Editing a nanobody against a bacterial nuclease

The target is a bacterial GIY-YIG nuclease family protein.

Target sequence: MSSWFLYLVRTERGALYTGVSTDVQRRLEQHDSGRGAKSLRGAGALRLAFCAEVGERARALSLEARVKRLGKAQKERLVAAQPPPDGLNELLEELSGHRGAASRSADEESS

Starting nanobody, numbered sequentially along the chain: EVQLVESGGGVVQPGGSLRLSCVASRITYRLNNVAWYRQTPGNQRDWLATISAYGDTNYADSVKGRFTVSRDNAKNTVYLQMNSLRPEDTALYYCRDLAKNYWGQGTLVTVSS

Computed backbone of the complex, before any changes:
Amino acid sequence: MSSWFLYLVRTERGALYTGVSTDVQRRLEQHDSGRGAKSLRGAGALRLAFCAEVGERARALSLEARVKRLGKAQKERLVAAQPPPDGLNELLEELSGHRGAASRSADEESS
Amino acid sequence: EVQLVESGGGVVQPGGSLRLSCVASRITYRLNNVAWYRQTPGNQRDWLATISAYGDTNYADSVKGRFTVSRDNAKNTVYLQMNSLRPEDTALYYCRDLAKNYWGQGTLVTVSS
């Protein structure tokens, strides 16, 4: 049974893209060669910003969805914190649930 | 095939220091985000520290303030500086490139008087 990883890559312009894979190294190589996700084509040099082993596919997909709903500032906080796999849930709750109730107006501002 | 290779382990006295190194087995492989782990006999591997390609770091509570992870991208090397070592730090230490799903053989650190 292959373990799944949650990862974020940073583009040259600083954007953060979230993905999951059983082979993050191969995925990074695909992105660098232009054979990966279309949304990353033309994004310049890509570098891994965060990677964590998260176990089963269903859990990885659930975590991916949670991270994709984070705003840019929250993704930057996740990356800066570098949580270990068993600290990821707690941090995600802090970034989305707890702060969302208190700071929802800030996250809900239109840009 | 690329493997990570740990070095710098050895025997030190309590209160001493060691610096571990982590390199790739092939010079063409650029290290990504790297984490350090350790393992004692009969126990699970414990996460100690992570350093991202951008230099962001995090540490387990058990080693905060005593261990420092760093990197030298020109040498493609990640380090773990271990200070104020204690007998309970005796373990086999592993580095892991987080984009890879392999464990190396590790480097043994023994803290003993």
């Amino acid at each position: 049974m292959s373990s799944w990883f949650l990862y974020l890559v940073r583009t040259e312009r600083g954007a953060l893209y979230t993905g999951v894979s059983t082979d993050v190294q191969r995925r990074l190589e695909q992105h660098d060669s232009g054979r990966g996700a279309k949304s990353l084509r033309g994004a310049g040099a890509l570098r891994l910003a965060f990677c964590a082993e998260v176990g089963e596919r269903a859990r990885a997909l659930s975590l991916e969805a949670r991270v994709k709903r984070l705003g840019k500032a929250q993704k930057e906080r996740l990356v800066a914190a570098q949580p270990p796999p068993d600290g990821l849930n707690e941090l995600l709750e802090e970034l989305s649930g707890h702060r969302g109730a208190a700071s929802r107006s800030a996250d809900e501002e239109s840009s | 095939e690329v493997q990570l290779v740990e070095s710098g382990g050895g025997v030190v006295q309590p209160g001493g220091s060691l610096r571990l190194s982590c390199v790739a087995s092939r010079i063409t492989y650029r290290l990504n985000n790297v984490a350090w782990y350790r393992q004692t006999p009969g126990n699970q591997r414990d996460w100690l520290a992570t350093i991202s390609a951008y230099g962001d770091t995090n540490y387990a509570d058990s080693v905060k303030g005593r261990f420092t992870v760093s990197r030298d991208n020109a040498k493609n090397t990640v380090y773990l500086q271990m200070n104020s070592l204690r007998p309970e730090d005796t373990a086999l230490y592993y580095c892991r490139d987080l984009a890879k799903n392999y464990w190396g053989q590790g480097t043994l650190v023994t803290v003993s008087s």

All structures and outcomes here are computed predictions, and none has been tested in the laboratory.

Step 1. What happens with R30L and S52Q? In the binder's CDR1, Arg30 has no steady contact, while Ser52 in CDR2 only grazes target Ala49 and Gln82.

Result: The variant ranks far worse than the starting design and cannot be placed reliably on the target. Glutamine may be too long for position 52, though either edit could be responsible.

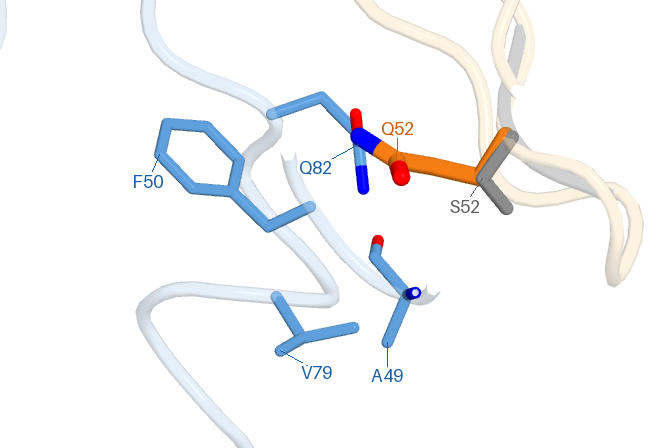
S52Q near target Ala49 and Gln82, overlaid on the earlier pose, with the old side chain gray, the new one orange and target residues blue. Dashes in these pictures mark polar contacts in a single prediction; the text follows the consensus of the predictions, so the two can differ.

Step 2. How does the binder respond to N33D and D56G? Its Asn33 (CDR1) rests against target Leu48 and hydrogen-bonds to the Ala49 backbone. Its Asp56 (CDR2) lies against target Ala80 and Gln82.

Result: The pair is predicted to destabilize the complex greatly, and no dependable pose emerges. Aspartate may bring an unwelcome charge beside the leucine, while glycine removes a contacting side chain.

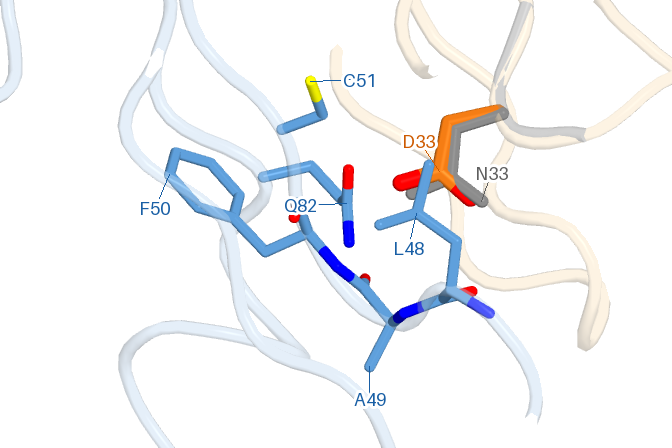
N33D beside target Leu48, Ala49 and Phe50, overlaid on the earlier pose.

Step 3. What about serine at both positions, N33S and D56S? Again these replace the binder residues that meet target Leu48 and Ala49, and Ala80 and Gln82.

Result: This too ranks far worse, with its placement uncertain. Serine is polar but may be too short to maintain one or both sets of contacts.

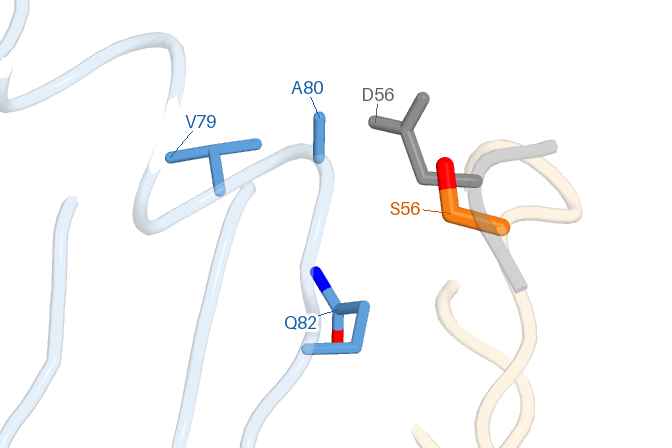
D56S near target Val79, Ala80 and Gln82.

Step 4. What do N33I and Y54D do? Binder Asn33 meets target Leu48 and Ala49, and Tyr54 in CDR2 lies across target Arg10, Arg47 and Ala49.

Result: The variant ranks better and becomes the best design so far. Ile33 sits against target Leu48 and Phe50, and Asp54 forms a salt bridge with target Arg47. A hydrophobic side chain on a hydrophobic strand, together with a matched charge, plausibly outweighs the lost hydrogen bonds, including one from binder Asn32 to target Gln25. Both edits carry forward, their separate shares unknown.

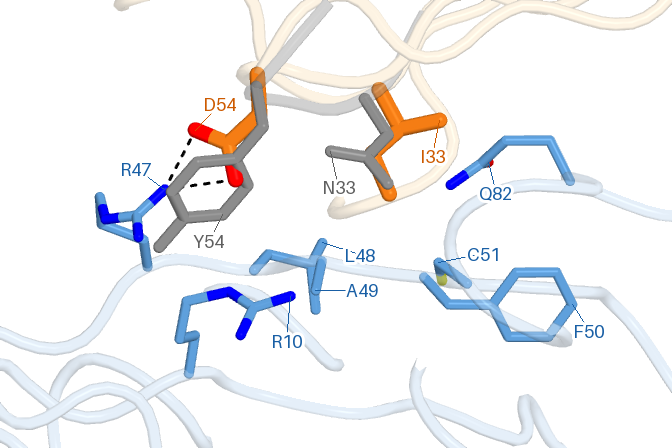
N33I and Y54D with target Arg47, Leu48 and Phe50.

Step 5. Where do I33Y and A99V lead? Binder Ile33 contacts target Leu48 and Phe50, while Ala99 in CDR3 makes backbone-to-backbone hydrogen bonds with target Val24 and Gln25.

Result: A large destabilization is predicted, and the binder finds no clear position. The tyrosine ring may crowd the strand, or valine's branching may disturb the backbone pairing.

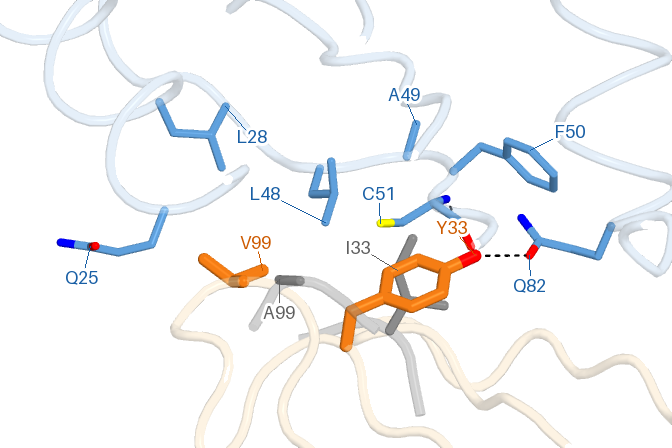
I33Y and A99V near target Gln25, Leu48 and Phe50.

Step 6. How do S52L and L98Y fare? Binder Ser52 brushes target Ala49 and Gln82, and Leu98 in CDR3 rests on target Cys51.

Result: The design ranks far worse and has no trustworthy pose. Both replacements are bulkier, so crowding at either site is a possible cause.

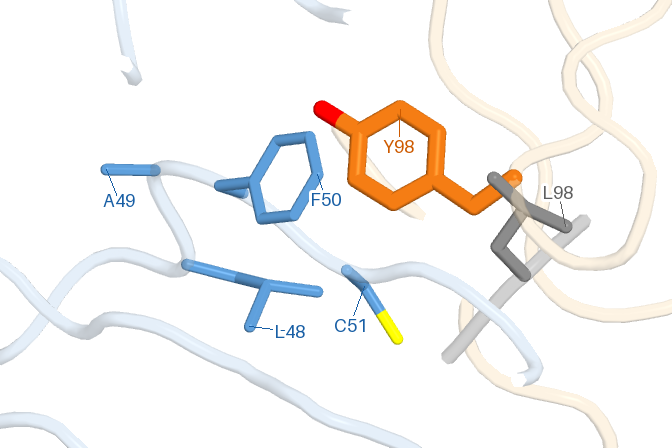
L98Y near target Phe50 and Cys51.

Step 7. What follows from D56T and T57S in CDR2? Binder Asp56 contacts target Ala80 and Gln82, while Thr57 only skims Ala80 and Ala81.

Result: The ranking is far worse. Thr56 keeps target Ala80 but loses Gln82, and Ser57 just reaches Ala80. The salt bridge from binder Asp54 to target Arg47 also disappears, suggesting that small changes can unsettle the wider loop.

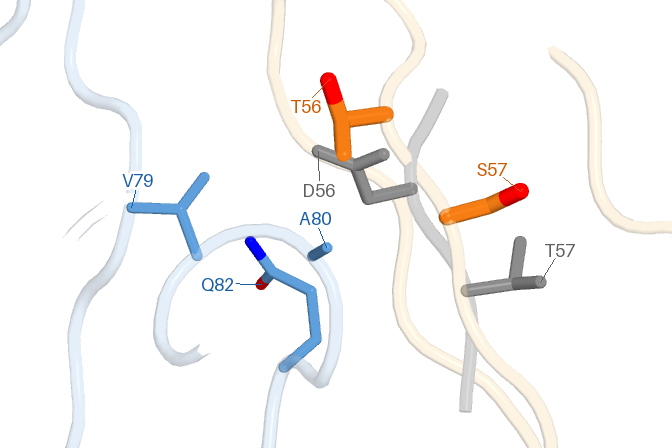
D56T and T57S beside target Val79, Ala80 and Gln82.

Step 8. What is the effect of L31F and K100R? Binder Leu31 in CDR1 has no lasting contact. Lys100 in CDR3 forms a salt bridge with target Asp23 and leans on Gln25.

Result: The edits are predicted to stabilize the complex, and both are kept. Phe31 makes no lasting contact either, and Arg100 stays against target Gln25 without the salt bridge. Binder Asn32 regains its hydrogen bond to Gln25, which may help, but the contacts do not clearly explain the gain.

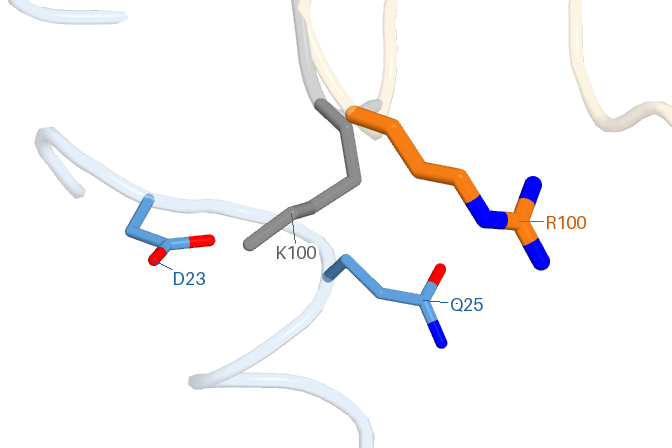
K100R with target Asp23 and Gln25.

Step 9. What comes of D54F and D56S? Binder Asp54 pairs with target Arg47, and Asp56 sits against target Ala80 and Gln82.

Result: The variant ranks worse than the best design so far. Phe54 lies against target Arg47 and Ala49, while Ser56 retains only Ala80. The ring probably cannot make up for losing both the salt bridge and the Gln82 contact.

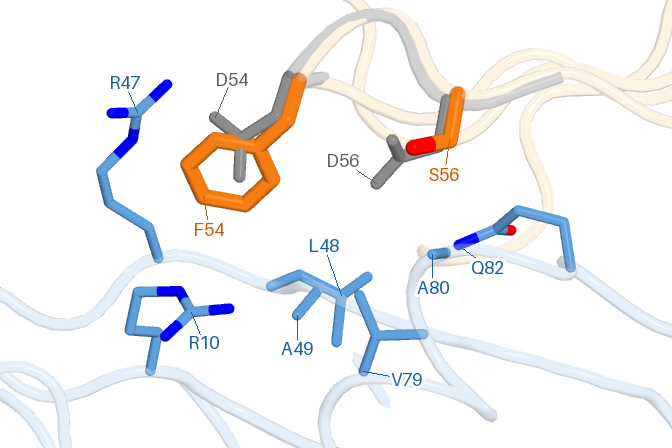
D54F and D56S near target Arg47, Ala49, Ala80 and Gln82.

Step 10. How do N32Y, N58Y and R96K play out? Binder Asn32 hydrogen-bonds to target Gln25 and touches Leu48. Asn58 in CDR2 touches target Gln82 and hydrogen-bonds to the Ala81 and Gln82 backbone. Arg96 in CDR3 forms a salt bridge with target Glu53.

Result: The complex is predicted to be destabilized, and the pose shifts. Tyr32 has no steady partner, Tyr58 meets target Ala80 and Gln82, and Lys96 hardly reaches Glu53. Binder Trp47 and Asp56 lose their contacts. Binder Arg30 gains a salt bridge to target Asp32, a hydrogen bond to the Leu46 backbone and contact with Arg47, apparently too little compensation.

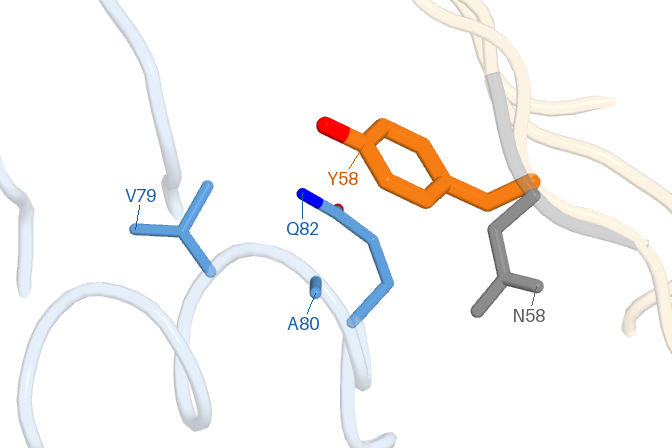
N58Y near target Ala80 and Gln82, with the old binder overlaid on the new pose.

Step 11. What happens when CDR2 takes S52N, A53Q and N58G? Binder Ser52 now rests on target Gln82, Ala53 grazes target Arg47 and Leu48, and Asn58 hydrogen-bonds to the target's Ala81 and Gln82 backbone.

Result: This combination ranks better, and all three edits carry forward. Asn52 keeps the Gln82 contact and hydrogen-bonds to the target's Ala49 backbone, while Gln53 lies along target Arg47. Gly58 gives up the hydrogen bonds, and binder Asn32 loses its bond to target Gln25. However, binder Ile33 gains contact with target Ala49, and Thr50 with Gln82. Removing the side chain at 58 may let the loop settle closer, though no edit is isolated.

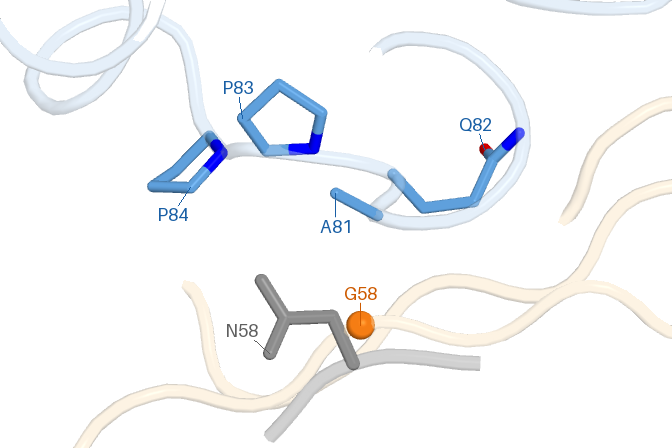
N58G beside target Ala81, Gln82 and Pro84.

Step 12. What do N52E and D56V bring? Binder Asn52 bonds to the target's Ala49 backbone and touches Gln82, while Asp56 contacts target Val79, Ala80 and Gln82.

Result: The design ranks far worse, without a convincing pose. Glutamate is longer than asparagine and its side chain cannot donate a hydrogen bond, which may matter here. Valine at 56 could also contribute.

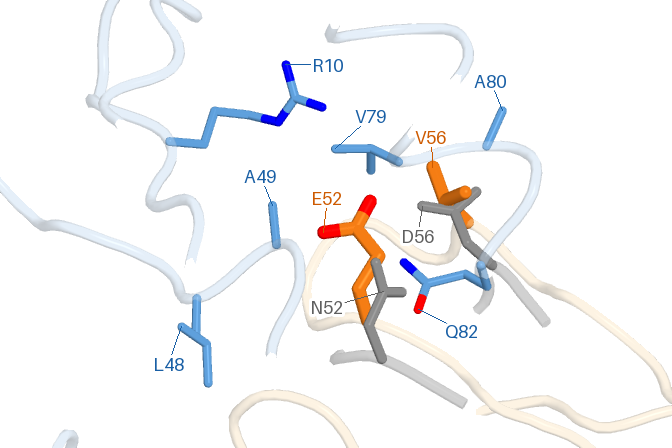
N52E and D56V near target Ala49, Val79, Ala80 and Gln82.

Step 13. How does CDR3 respond to L98F and R100I? Binder Leu98 rests on target Cys51, and Arg100 on target Gln25.

Result: The pair is predicted to destabilize the complex. Phe98 still meets Cys51, but Ile100 scarcely touches Gln25, perhaps lacking arginine's reach and polarity. A new salt bridge from binder Asp54 to target Arg10 does not offset the loss.

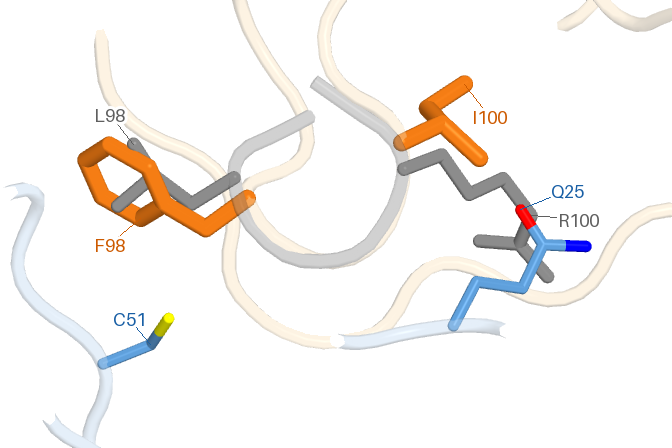
L98F and R100I with target Cys51 and Gln25.

Step 14. What about D54N, T57K and N101V? Binder Asp54 pairs with target Arg47, Thr57 skims target Ala80, Ala81 and Gln82, and Asn101 in CDR3 touches target Phe5.

Result: The variant ranks worse. Asn54 only brushes target Arg10 and Arg47, Lys57 remains peripheral, and Val101 keeps Phe5. Binder Asn32 bonds to target Gln25 again, and Ala99 settles against target Val24 and Gln25. Since asparagine resembles aspartate without the charge, the missing salt bridge is the likeliest cost.

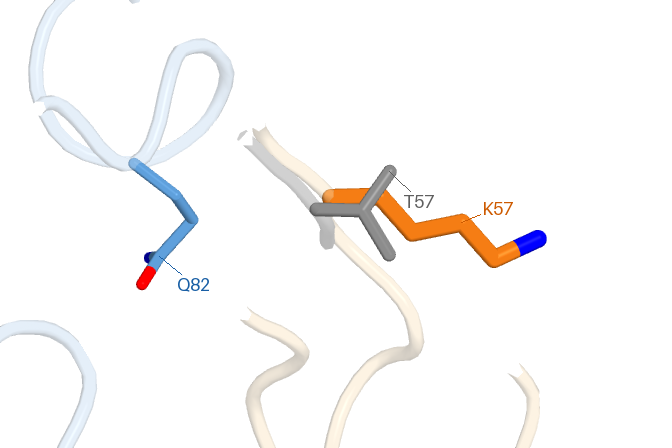
T57K near target Gln82.

Step 15. Where do N52D, Q53M and G58A lead? Binder Asn52 engages the target's Ala49 backbone and Gln82, Gln53 lies along target Arg47, and Gly58 grazes target Ala81 and Gln82.

Result: The prediction is a large destabilization, with the pose left uncertain. Aspartate has asparagine's size but lacks its hydrogen-bond donor, a possible cause that cannot be separated from the other edits.

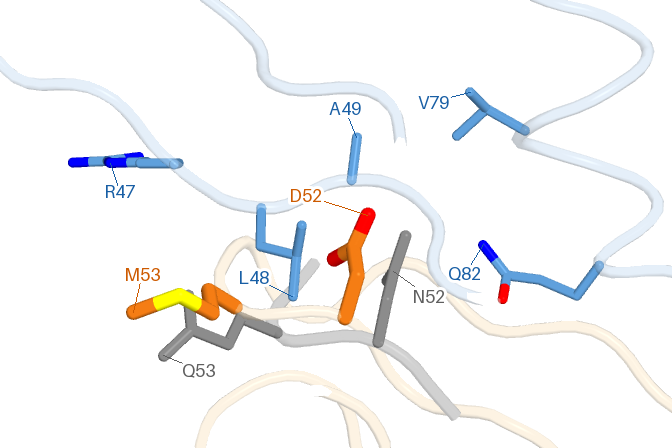
N52D and Q53M near target Arg47, Ala49 and Gln82.

Step 16. What is the effect of N32S, D56Y and A99K? Binder Asn32 touches target Leu48, Asp56 contacts target Val79, Ala80 and Gln82, and Ala99 pairs backbones with target Gln25.

Result: The ranking is essentially unchanged, so the best design so far stays. Ser32 nearly loses target Leu48, and Tyr56 keeps Val79 and Ala80 but not Gln82. Lys99 preserves the backbone bond and adds contact with target Gln25, Leu28 and Leu48. Gains and losses may cancel.

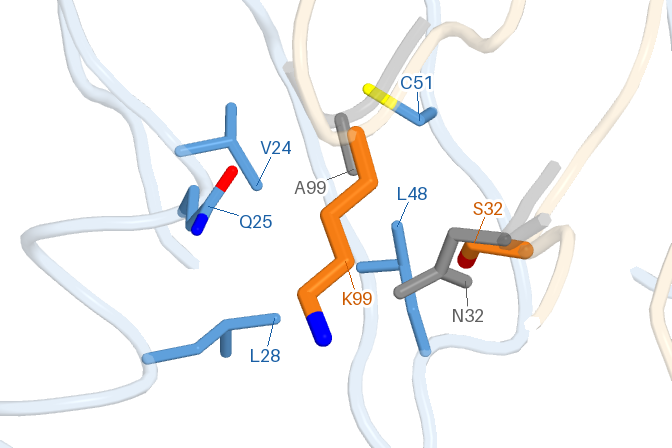
A99K and N32S with target Gln25, Leu28 and Leu48.

Step 17. How do R96A and L98F fare? Binder Arg96 touches target Phe5 and forms a salt bridge with Glu53, while Leu98 rests on target Cys51.

Result: The design ranks far worse. Ala96 has no steady contact, and Phe98 only grazes target Phe5 and Cys51. Binder Ile33 loses target Ala49 and Asn101 loses Phe5, although Asp54 gains a salt bridge to target Arg10. L98F accompanied a smaller decline in step 13, which suggests that Arg96 is an important anchor.

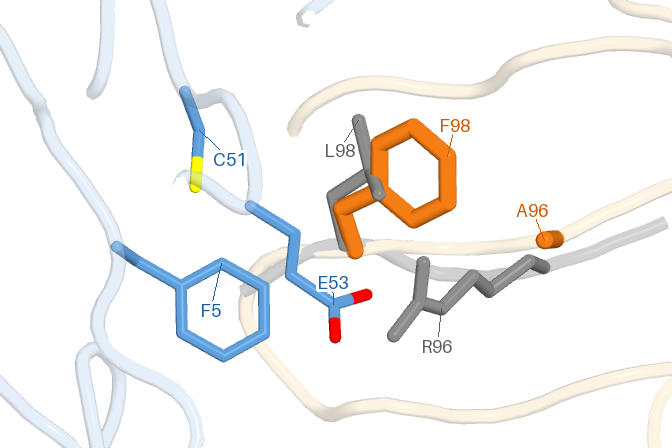
L98F and R96A near target Phe5, Cys51 and Glu53.

The best design overall comes from step 11 and carries L31F, N33I, S52N, A53Q, Y54D, N58G and K100R. It ranks far better than the start, and its interface is predicted with confidence.

Final sequence: EVQLVESGGGVVQPGGSLRLSCVASRITYRFNIVAWYRQTPGNQRDWLATINQDGDTGYADSVKGRFTVSRDNAKNTVYLQMNSLRPEDTALYYCRDLARNYWGQGTLVTVSS

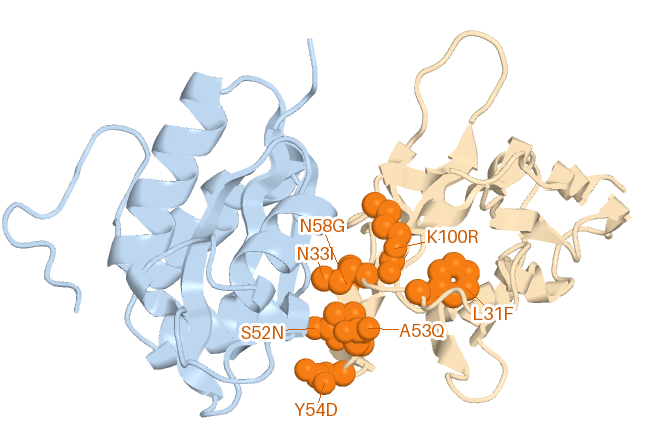
The whole final complex, with the target pale blue, the binder pale orange and side chains that differ from the start as orange spheres.

The predictions favor a binder that covers the target's strand from Leu48 to Cys51 with medium-sized hydrophobic side chains, Ile33 and Leu98, and hydrogen-bonds to its backbone through Asn52. On either side, they favor complementary charges: binder Asp54 for target Arg47, and binder Arg96 for target Glu53.

Around this core, binder Asp56 meets target Val79, Ala80 and Gln82, and framework Trp47 meets target Pro84. The backbone of binder position 99 pairs with target Gln25, with the long, polar Arg100 alongside. Glycine suits position 58 in combination with Asn52 and Gln53.

The predictions argue against removing either anchoring charge, placing aromatic rings at 33 or 98, putting small polar or acidic residues at 33, or using longer or acidic residues at 52. Small or beta-branched replacements at 56 also appear only in poorer designs. Because every step combines edits, these preferences remain inferences about individual positions.